# Wrapping a minibinder around the strands of RlmJ

The surface this binder covers is a set of beta strands rich in valine and leucine, bordered by helices and charged loops. It belongs to a portion of RlmJ, the 23S rRNA (adenine(2030)-N(6))-methyltransferase of Gammaproteobacteria. The 93-residue minibinder pairs four strands of its own with the target's and lays two helices across them.

The target sequence: RRVAVHQGDGWLLPRAYLPAPEKRAVLLIDPPFEQADELQRCVAALDEAIGRMRQTVVVIWYPIKDERQLKRFYQALERSVAPKLLRAEL

The starting binder: SEEERIIDAVVRQLERGSPYFSKGRNGALLSQGDESADELREILRLAFAVRAAARRGEDVDVEDDLEDIIVAAATRNAEGETMYAVAPSRDDQ

Predicted starting complex, target first:
């Protein structure tokens, strides 16, 4: 399988590539988390991706630092279109 | 490796429904749970390989057993540039 690399805004990926002709899509989001709104942007990207293609798996790699921020993030995910959420921590 | 430990933990949660933990430095969250454990391992392995390619800034061929799937990953490289990668490639060649 050929992997093609681009320099560009990864937040555009849902609308650039979805829906796709494949039966399933996977979107992995690994931002630097240097901006206050990036967790919220992850939830928005998840909603957009699944809204464009129901068979989308969204993987978010996120830091565990600020408990208030994480609580808001998890609450937003509970309200999202995601049918099921799995969580893993290191 | 850290990625393999995440993969194992996510697959275990799929099989058992384990709660998340608030310790450590990073988490991974997966939004879809209709895959089998074997499929999920392959999906995550491919997703991490696509992210690694984006980080390195180099196109690569990756072997996998998955069919009818597109994978994209967004990350930052060592220079701080925003990168993404897509598999299979969608270049208009």
């Amino acid at each position: 399988r050929r992997v093609a690399v681009h320099q560009g805004d990864g937040w555009l990926l849902p609308r650039a590539y979805l829906p796709a002709p494949e039966k399933r899509a996977v979107l992995l989001i690994d931002p630097p988390f240097e901006q206050a709104d990036e967790l919220q942007r992850c939830v928005a990207a998840l909603d957009e991706a699944i809204g464009r293609m129901r068979q989308t798996v969204v993987v978010i790699w996120y830091p565990i630092k600020d408990e208030r921020q994480l609580k808001r993030f998890y609450q937003a995910l509970e309200r999202s279109v995601a049918p099921k959420l799995l969580r893993a921590e290191l | 490796s850290e990625e393999e430990r995440i993969i194992d933990a996510v697959v275990r949660q799929l099989e058992r429904g384990s709660p998340y933990f608030s310790k450590g430095r990073n988490g991974a969250l997966l939004s879809q749970g209709d895959e089998s454990a074997d499929e999920l391992r392959e999906i995550l392995r491919l997703a991490f390989a696509v992210r690694a390619a984006a980080r390195r800034g180099e196109d690569v061929d990756v072997e996998d057993d998955l069919e009818d799937i597109i994978v994209a990953a967004a990350t930052r490289n060592a220079e701080g540039e925003t990168m993404y990668a897509v598999a299979p490639s969608r270049d208009d060649q």

Every structure and binding outcome here comes from computation, not measurement. Each round mutates the best design so far, called the reference, and is compared with it.

## Strand edges and their flanking loops

Does Y84->F compromise binding? Y84, in the binder's fourth strand, pairs its backbone with target H6 and rests against H6, G8, L13 and Y17.

No, predicted binding is intact. Phenylalanine keeps all these contacts, which suggests that the hydroxyl adds little. A tie leaves the reference unchanged, so the starting design stays.

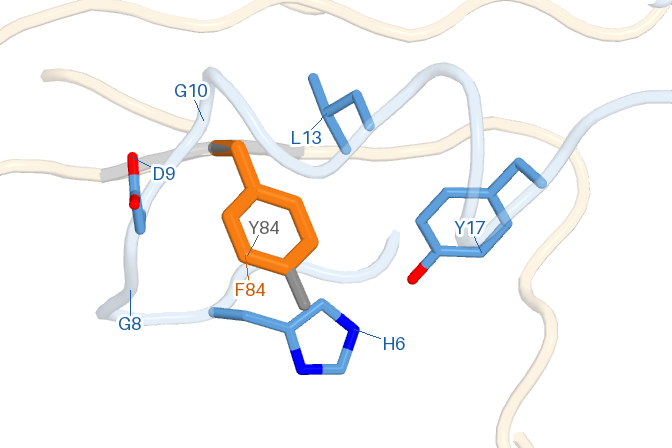
Y84->F, with the old side chain in gray, the new one in orange, and target residues including H6, L13 and Y17 in blue. In every panel, a dashed line is a polar contact in that particular model; only those that persist from model to model count as bonds in the text.

Is S89->D good or bad for binding? This serine, in the binder's tail, touches target R2 and shares a backbone hydrogen bond with it.

Neither, by prediction. Aspartate keeps the backbone bond and leans on target A4 instead. It forms no salt bridge with R2, which may be why the added charge brings nothing.

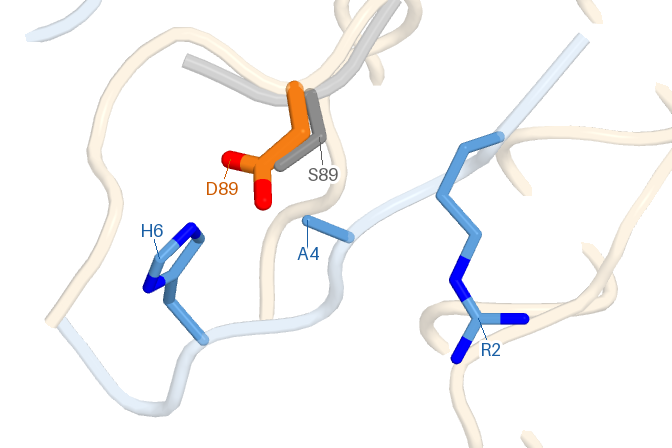
S89->D beside target R2, A4 and H6.

Would you agree that Q13->K with K23->R makes a better binder than the reference? Q13, in the binder's first helix, touches target L86 and R87 and hydrogen-bonds to the R87 backbone. Binder K23, in a loop, bonds to target E89 through its own backbone.

Disagree: the two designs are predicted to be about equal. K13 holds on to R87 but leaves L86, while R23 loses the E89 bond and only grazes target L90. Small shifts elsewhere may offset these losses.

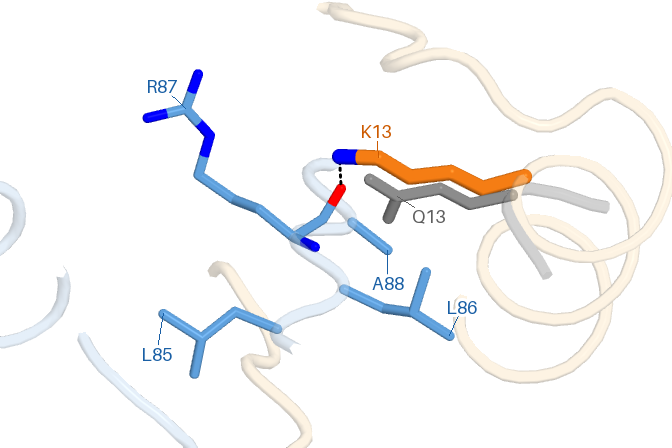
Q13->K next to target L86 and R87.

Is E67->Q worth synthesizing if the goal is tighter binding? E67 sits in the loop before the binder's third strand and hardly reaches target R1.

Probably not, as computed binding looks unchanged. Glutamine just brushes target R1 and R24, so the position seems too peripheral for its charge to count.

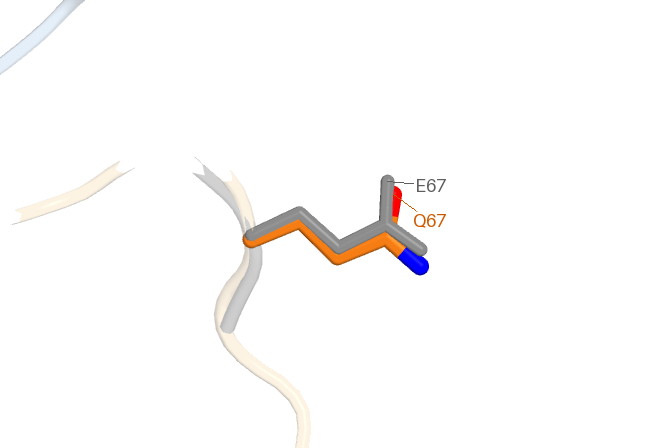
E67->Q, with no target residue near enough to be drawn.

Do I70->Q and M83->E together weaken binding? In the binder's third strand, I70 nestles among target Y17, A20, E22 and A25, its backbone paired with R24 and V26. M83, in the fourth strand, lies against target Q7.

No, binding is predicted to hold level. Q70 keeps the pairing and the A20 contact, trading its other packing for a hydrogen bond to the Y17 backbone. E83 touches target V5 as well as Q7. The new contacts may roughly repay the lost ones.

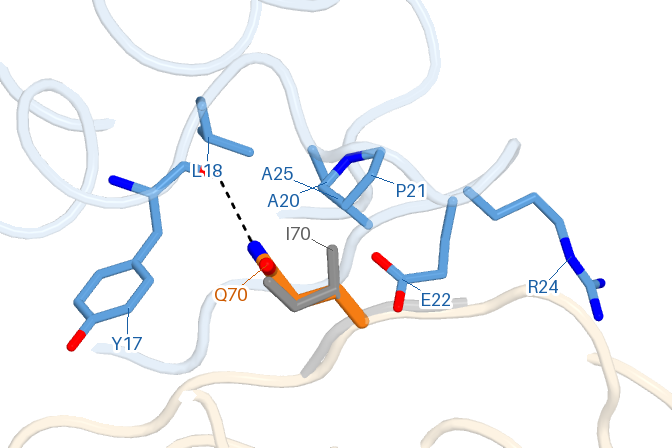
I70->Q among target Y17, A20, E22 and A25.

## The target's first strand and the middle of its sheet

Does A53->P help or hurt? A53, late in the binder's second helix, is only loosely in touch with target V3 and V5.

The prediction says neither. Proline settles against V3, but it also removes a backbone NH and tends to strain helices, so a small gain and a small cost could be cancelling.

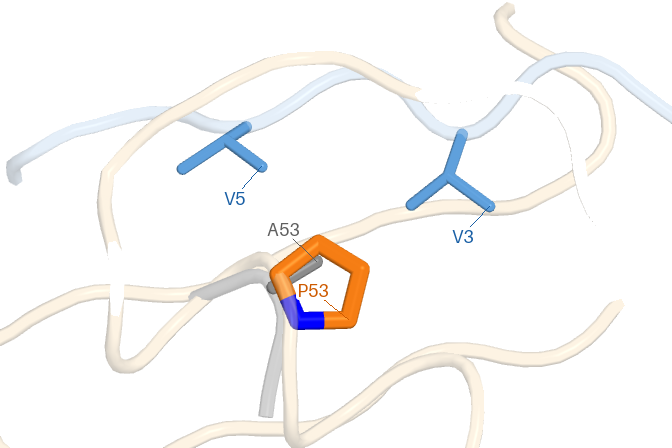
A53->P facing target V3 and V5.

Suppose someone claims that S31->D beats the reference. Would you agree? S31, in the binder's first strand, holds the backbone of target V58 through both its own backbone and its hydroxyl.

The prediction disagrees and puts them about level. Aspartate keeps the strand pairing, loses the side-chain bond and meets target I50 and A82. The surviving backbone link may be what matters most here.

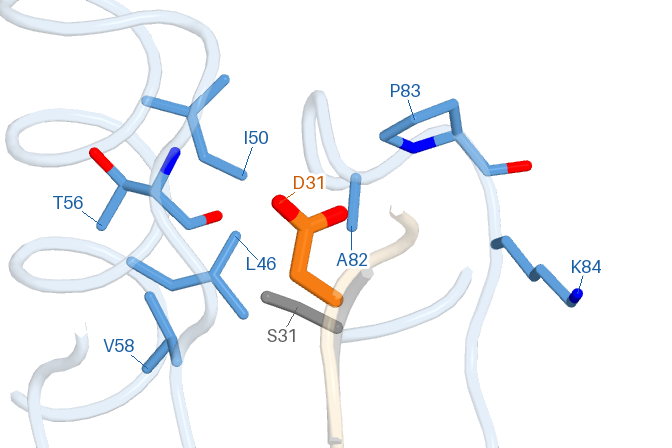
S31->D near target I50, V58 and A82.

Would S89->T be worth making for a tighter grip? The reference still has serine at this tail position, touching target R2 and bonded to its backbone.

Probably not, since expected binding stays the same. Threonine turns to target E22, making a contact and a backbone hydrogen bond, while binder R90 lets go of target Y17 and E22. The tail appears to have several comparable resting places.

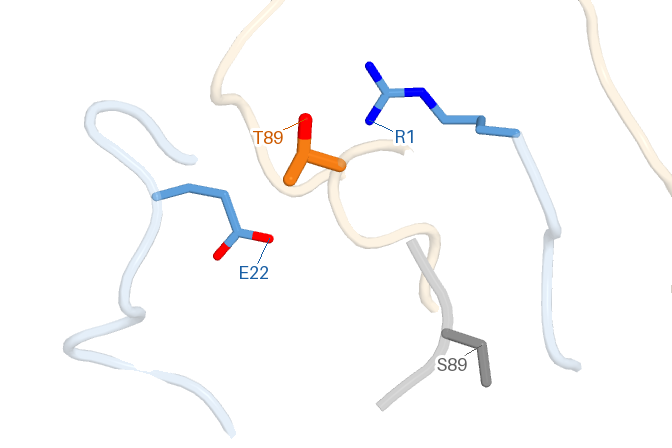
S89->T near target R1 and E22, with the old binder laid onto the new pose.

Does binding suffer with D59->E? Just before the binder's second strand, D59 forms a salt bridge with target R2, touches A4 and hydrogen-bonds to the V5 backbone.

No, modelled binding is much as before. Glutamate preserves those interactions and also rests on V5, so the loop seems to accommodate either acid. The starting design is still the reference.

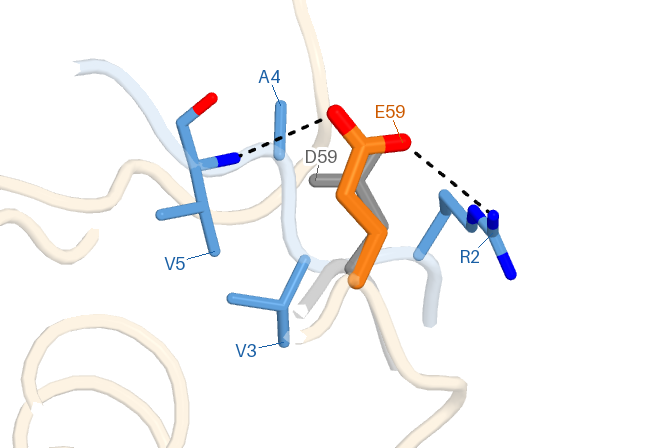
D59->E alongside target R2, A4 and V5.

## The faces and rim of the target's sheet

Is I6->F good or bad for binding? From the binder's first helix, I6 reaches a hydrophobic patch made of target W61, A88 and L90.

Good: predicted binding improves, and this variant becomes the reference. Phenylalanine meets the same residues, and its broad ring plausibly covers them more fully, especially the tryptophan. Nearby, binder E2 and N26 lose touch with W61, so the likely gain is in the quality of the fit.

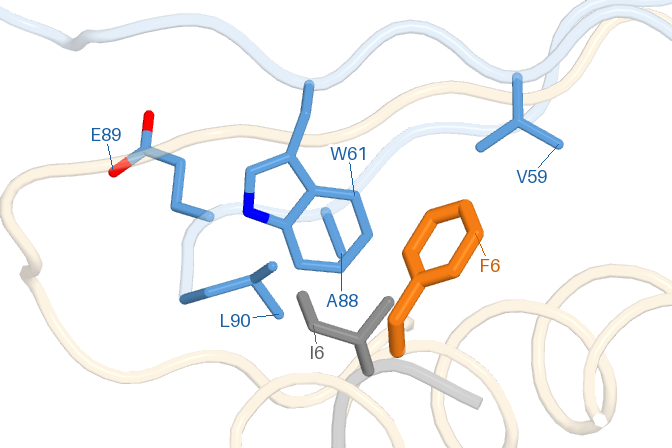
I6->F against target W61, A88 and L90.

Is it fair to say that L66->A binds better than this new reference? L66, in a binder loop, engages target R1 only through a backbone hydrogen bond.

No, the two are computed to be about equal. Alanine makes the same bond, and the leucine side chain apparently offers the target little.

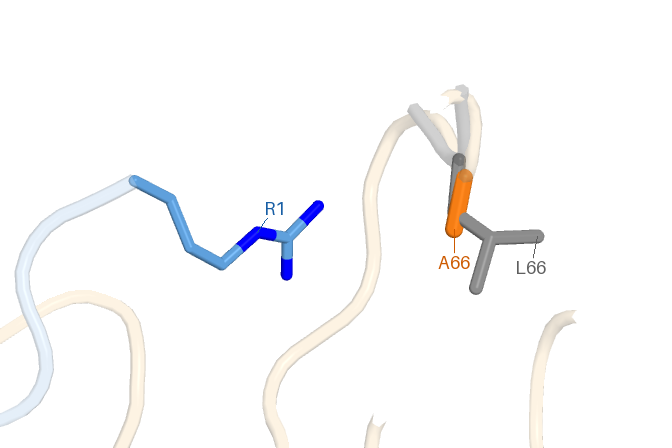
L66->A beside target R1.

If tighter binding is the aim, should you synthesize E35->Q with V60->L? Binder loop residue E35 forms a salt bridge with target R24. V60, in the second strand, pairs with target V3 and lies against its side chain.

Probably not, because the prediction hardly moves. Q35 gives up the bridge and only skims target V57, while L60 does what valine did. That bridge also vanishes in several earlier ties, which suggests that it is dispensable.

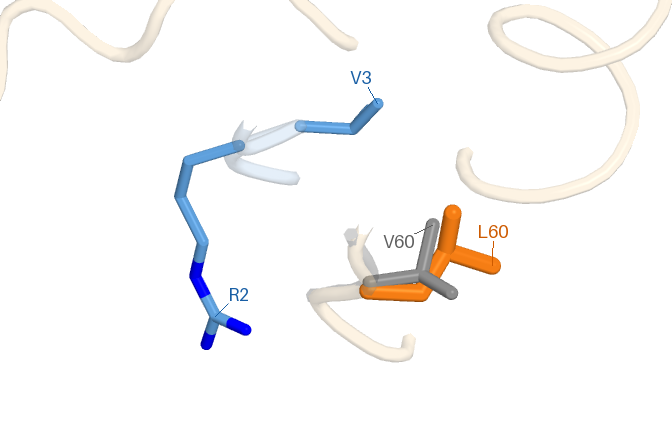
V60->L next to target R2 and V3.

Does I69->F undermine binding? I69, in the binder's third strand, sits against target R24 and V26, with a backbone hydrogen bond to R1.

No, binding is expected to stay about the same. The ring keeps these contacts and adds target A25. There seems to be room for an aromatic residue here, but no reward for one.

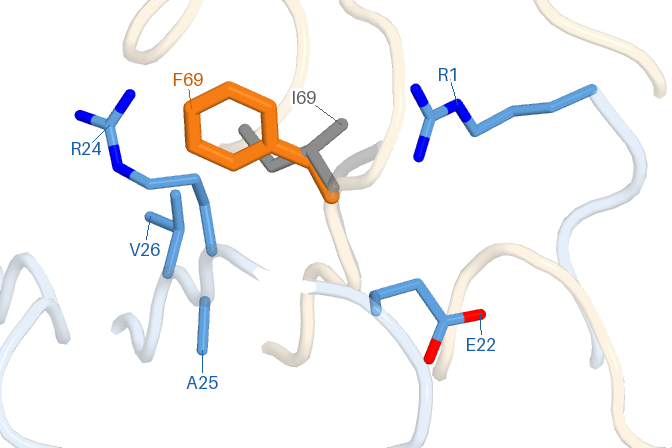
I69->F by target R1, R24, A25 and V26.

Is M83->K a gain or a loss? The methionine, in the binder's fourth strand, has target Q7 as its only partner.

Neither, according to the prediction. Lysine lies against Q7 too. Since glutamate is also tolerated here as part of a double mutation, this contact probably depends little on charge.

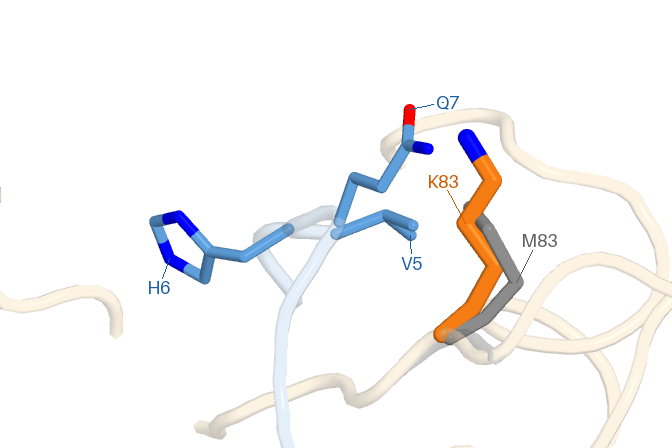
M83->K alongside target V5, H6 and Q7.

Would you accept the claim that E67->K with V71->I outdoes the reference? Binder E67 is at the fringe of target R1, and V71, in the third strand, rests on target V26.

Better not to, as predicted binding is about equal. K67 stays at the fringe and I71 stays on V26. Neither the reversed charge nor the extra carbon finds a new partner, which may explain the tie. The reference still carries only I6->F.

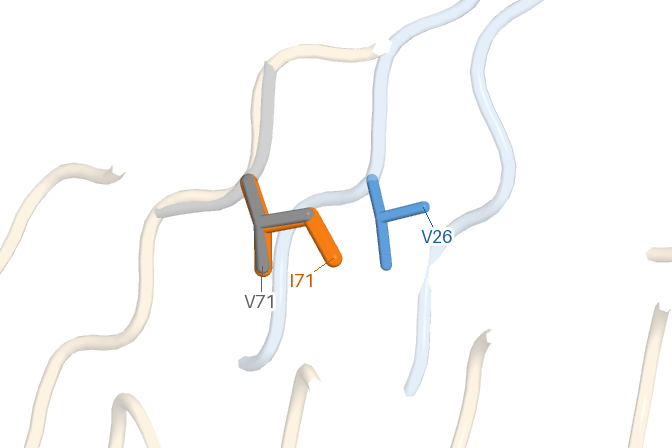
V71->I against target V26.

## Along the target's C-terminal strand

Is F21->A worth making in pursuit of stronger binding? F21 lies in the loop after the binder's first helix and has no consistent contact with the target in the reference.

Probably not, with modelled binding unchanged. Alanine finds no lasting partner either, so the ring presumably contributes little in this design.

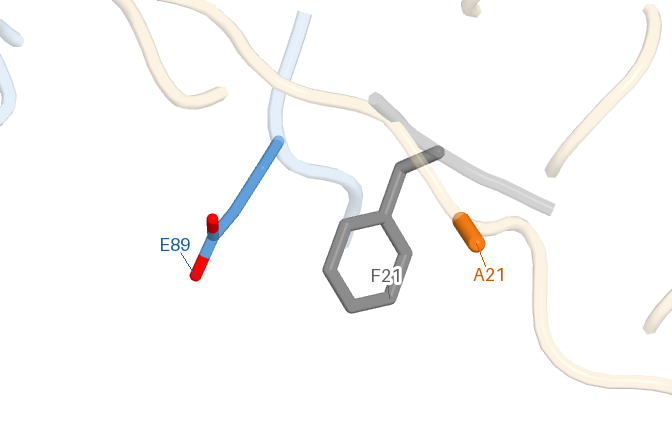
F21->A near target E89.

Does the pair A28->L and L30->V compromise binding? Both sit on the same face of the binder's first strand. A28 touches target W61 and pairs with the A88 backbone, while L30 touches target V57 and pairs with L86.

It doesn't: it is predicted to strengthen binding, and both mutations join the reference. The backbone pairing survives, the new leucine spans target V59 and W61, and the valine contacts V59 in place of V57. Binder E2 and N26 also regain W61. Moving bulk toward the tryptophan likely fills this surface better, though neither mutation is tested alone, so the credit belongs to the pair.

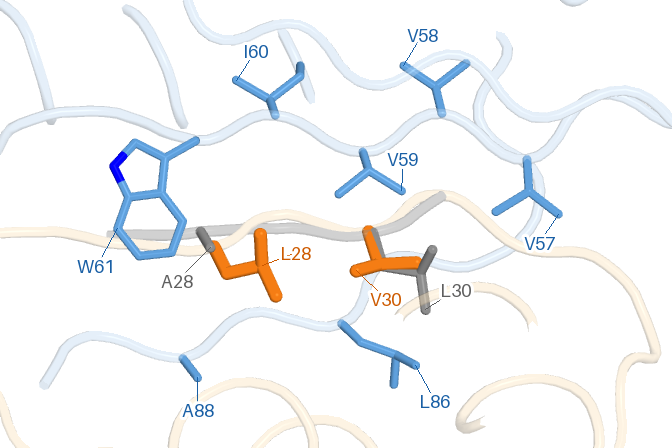
A28->L and L30->V among target V57, V59, W61, L86 and A88.

Is Q13->Y good or bad for binding? In the reference, this glutamine in the binder's first helix touches target L86 and hydrogen-bonds to the R87 backbone.

It is computed to be neither, so glutamine stays. Tyrosine lies against both L86 and R87 but forfeits the hydrogen bond, apparently an even trade.

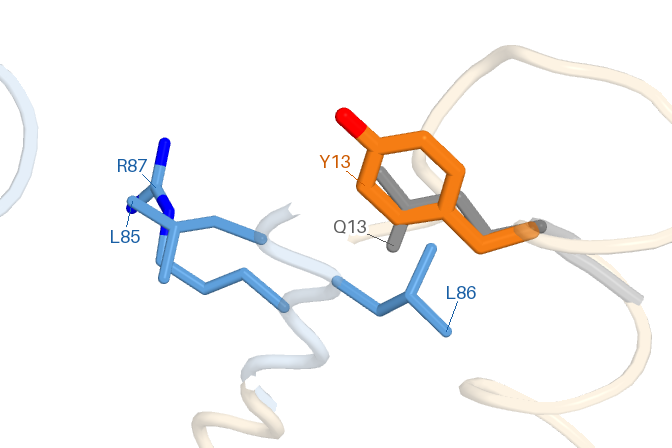
Q13->Y beside target L85, L86 and R87.

## What this surface asks of a binder

The best design carries I6->F, A28->L and L30->V, and is predicted to bind far better than the start, with a confidently modelled interface.

Its sequence: SEEERFIDAVVRQLERGSPYFSKGRNGLLVSQGDESADELREILRLAFAVRAAARRGEDVDVEDDLEDIIVAAATRNAEGETMYAVAPSRDDQ

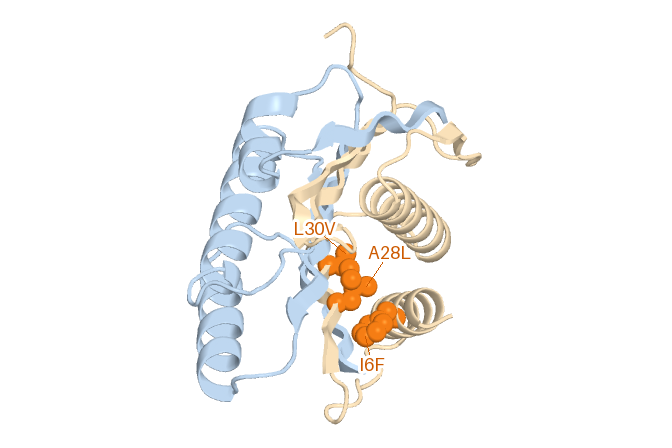
The whole final complex, with the target in pale blue, the binder in pale orange, and the side chains from I6->F, A28->L and L30->V as orange spheres.

The predictions favor well-fitted hydrophobic side chains over target V59, W61, A88 and L90. On the binder, that means phenylalanine at position 6, and leucine at 28 combined with the smaller valine at 30.

Beneath this packing is backbone pairing, carried by binder positions 25 to 32, 60 to 62, 68 to 74 and 82 to 86. In the models, binder L29, I43, L44 and F48 add hydrophobic cover. Acids at binder positions 59, 61 and 64 meet target R1 and R2, and binder R51, R55 and R76 meet target D30 and E34. Most of these are never mutated, so their importance is inferred from structure alone.

No round is predicted to weaken binding, so the main thing to avoid is unproductive change: altering charge at binder positions 35, 67, 83 and 89, or adding rings at 13 and 69, brings no computed gain. The predictions favor keeping the strands paired and placing hydrophobic bulk around target W61.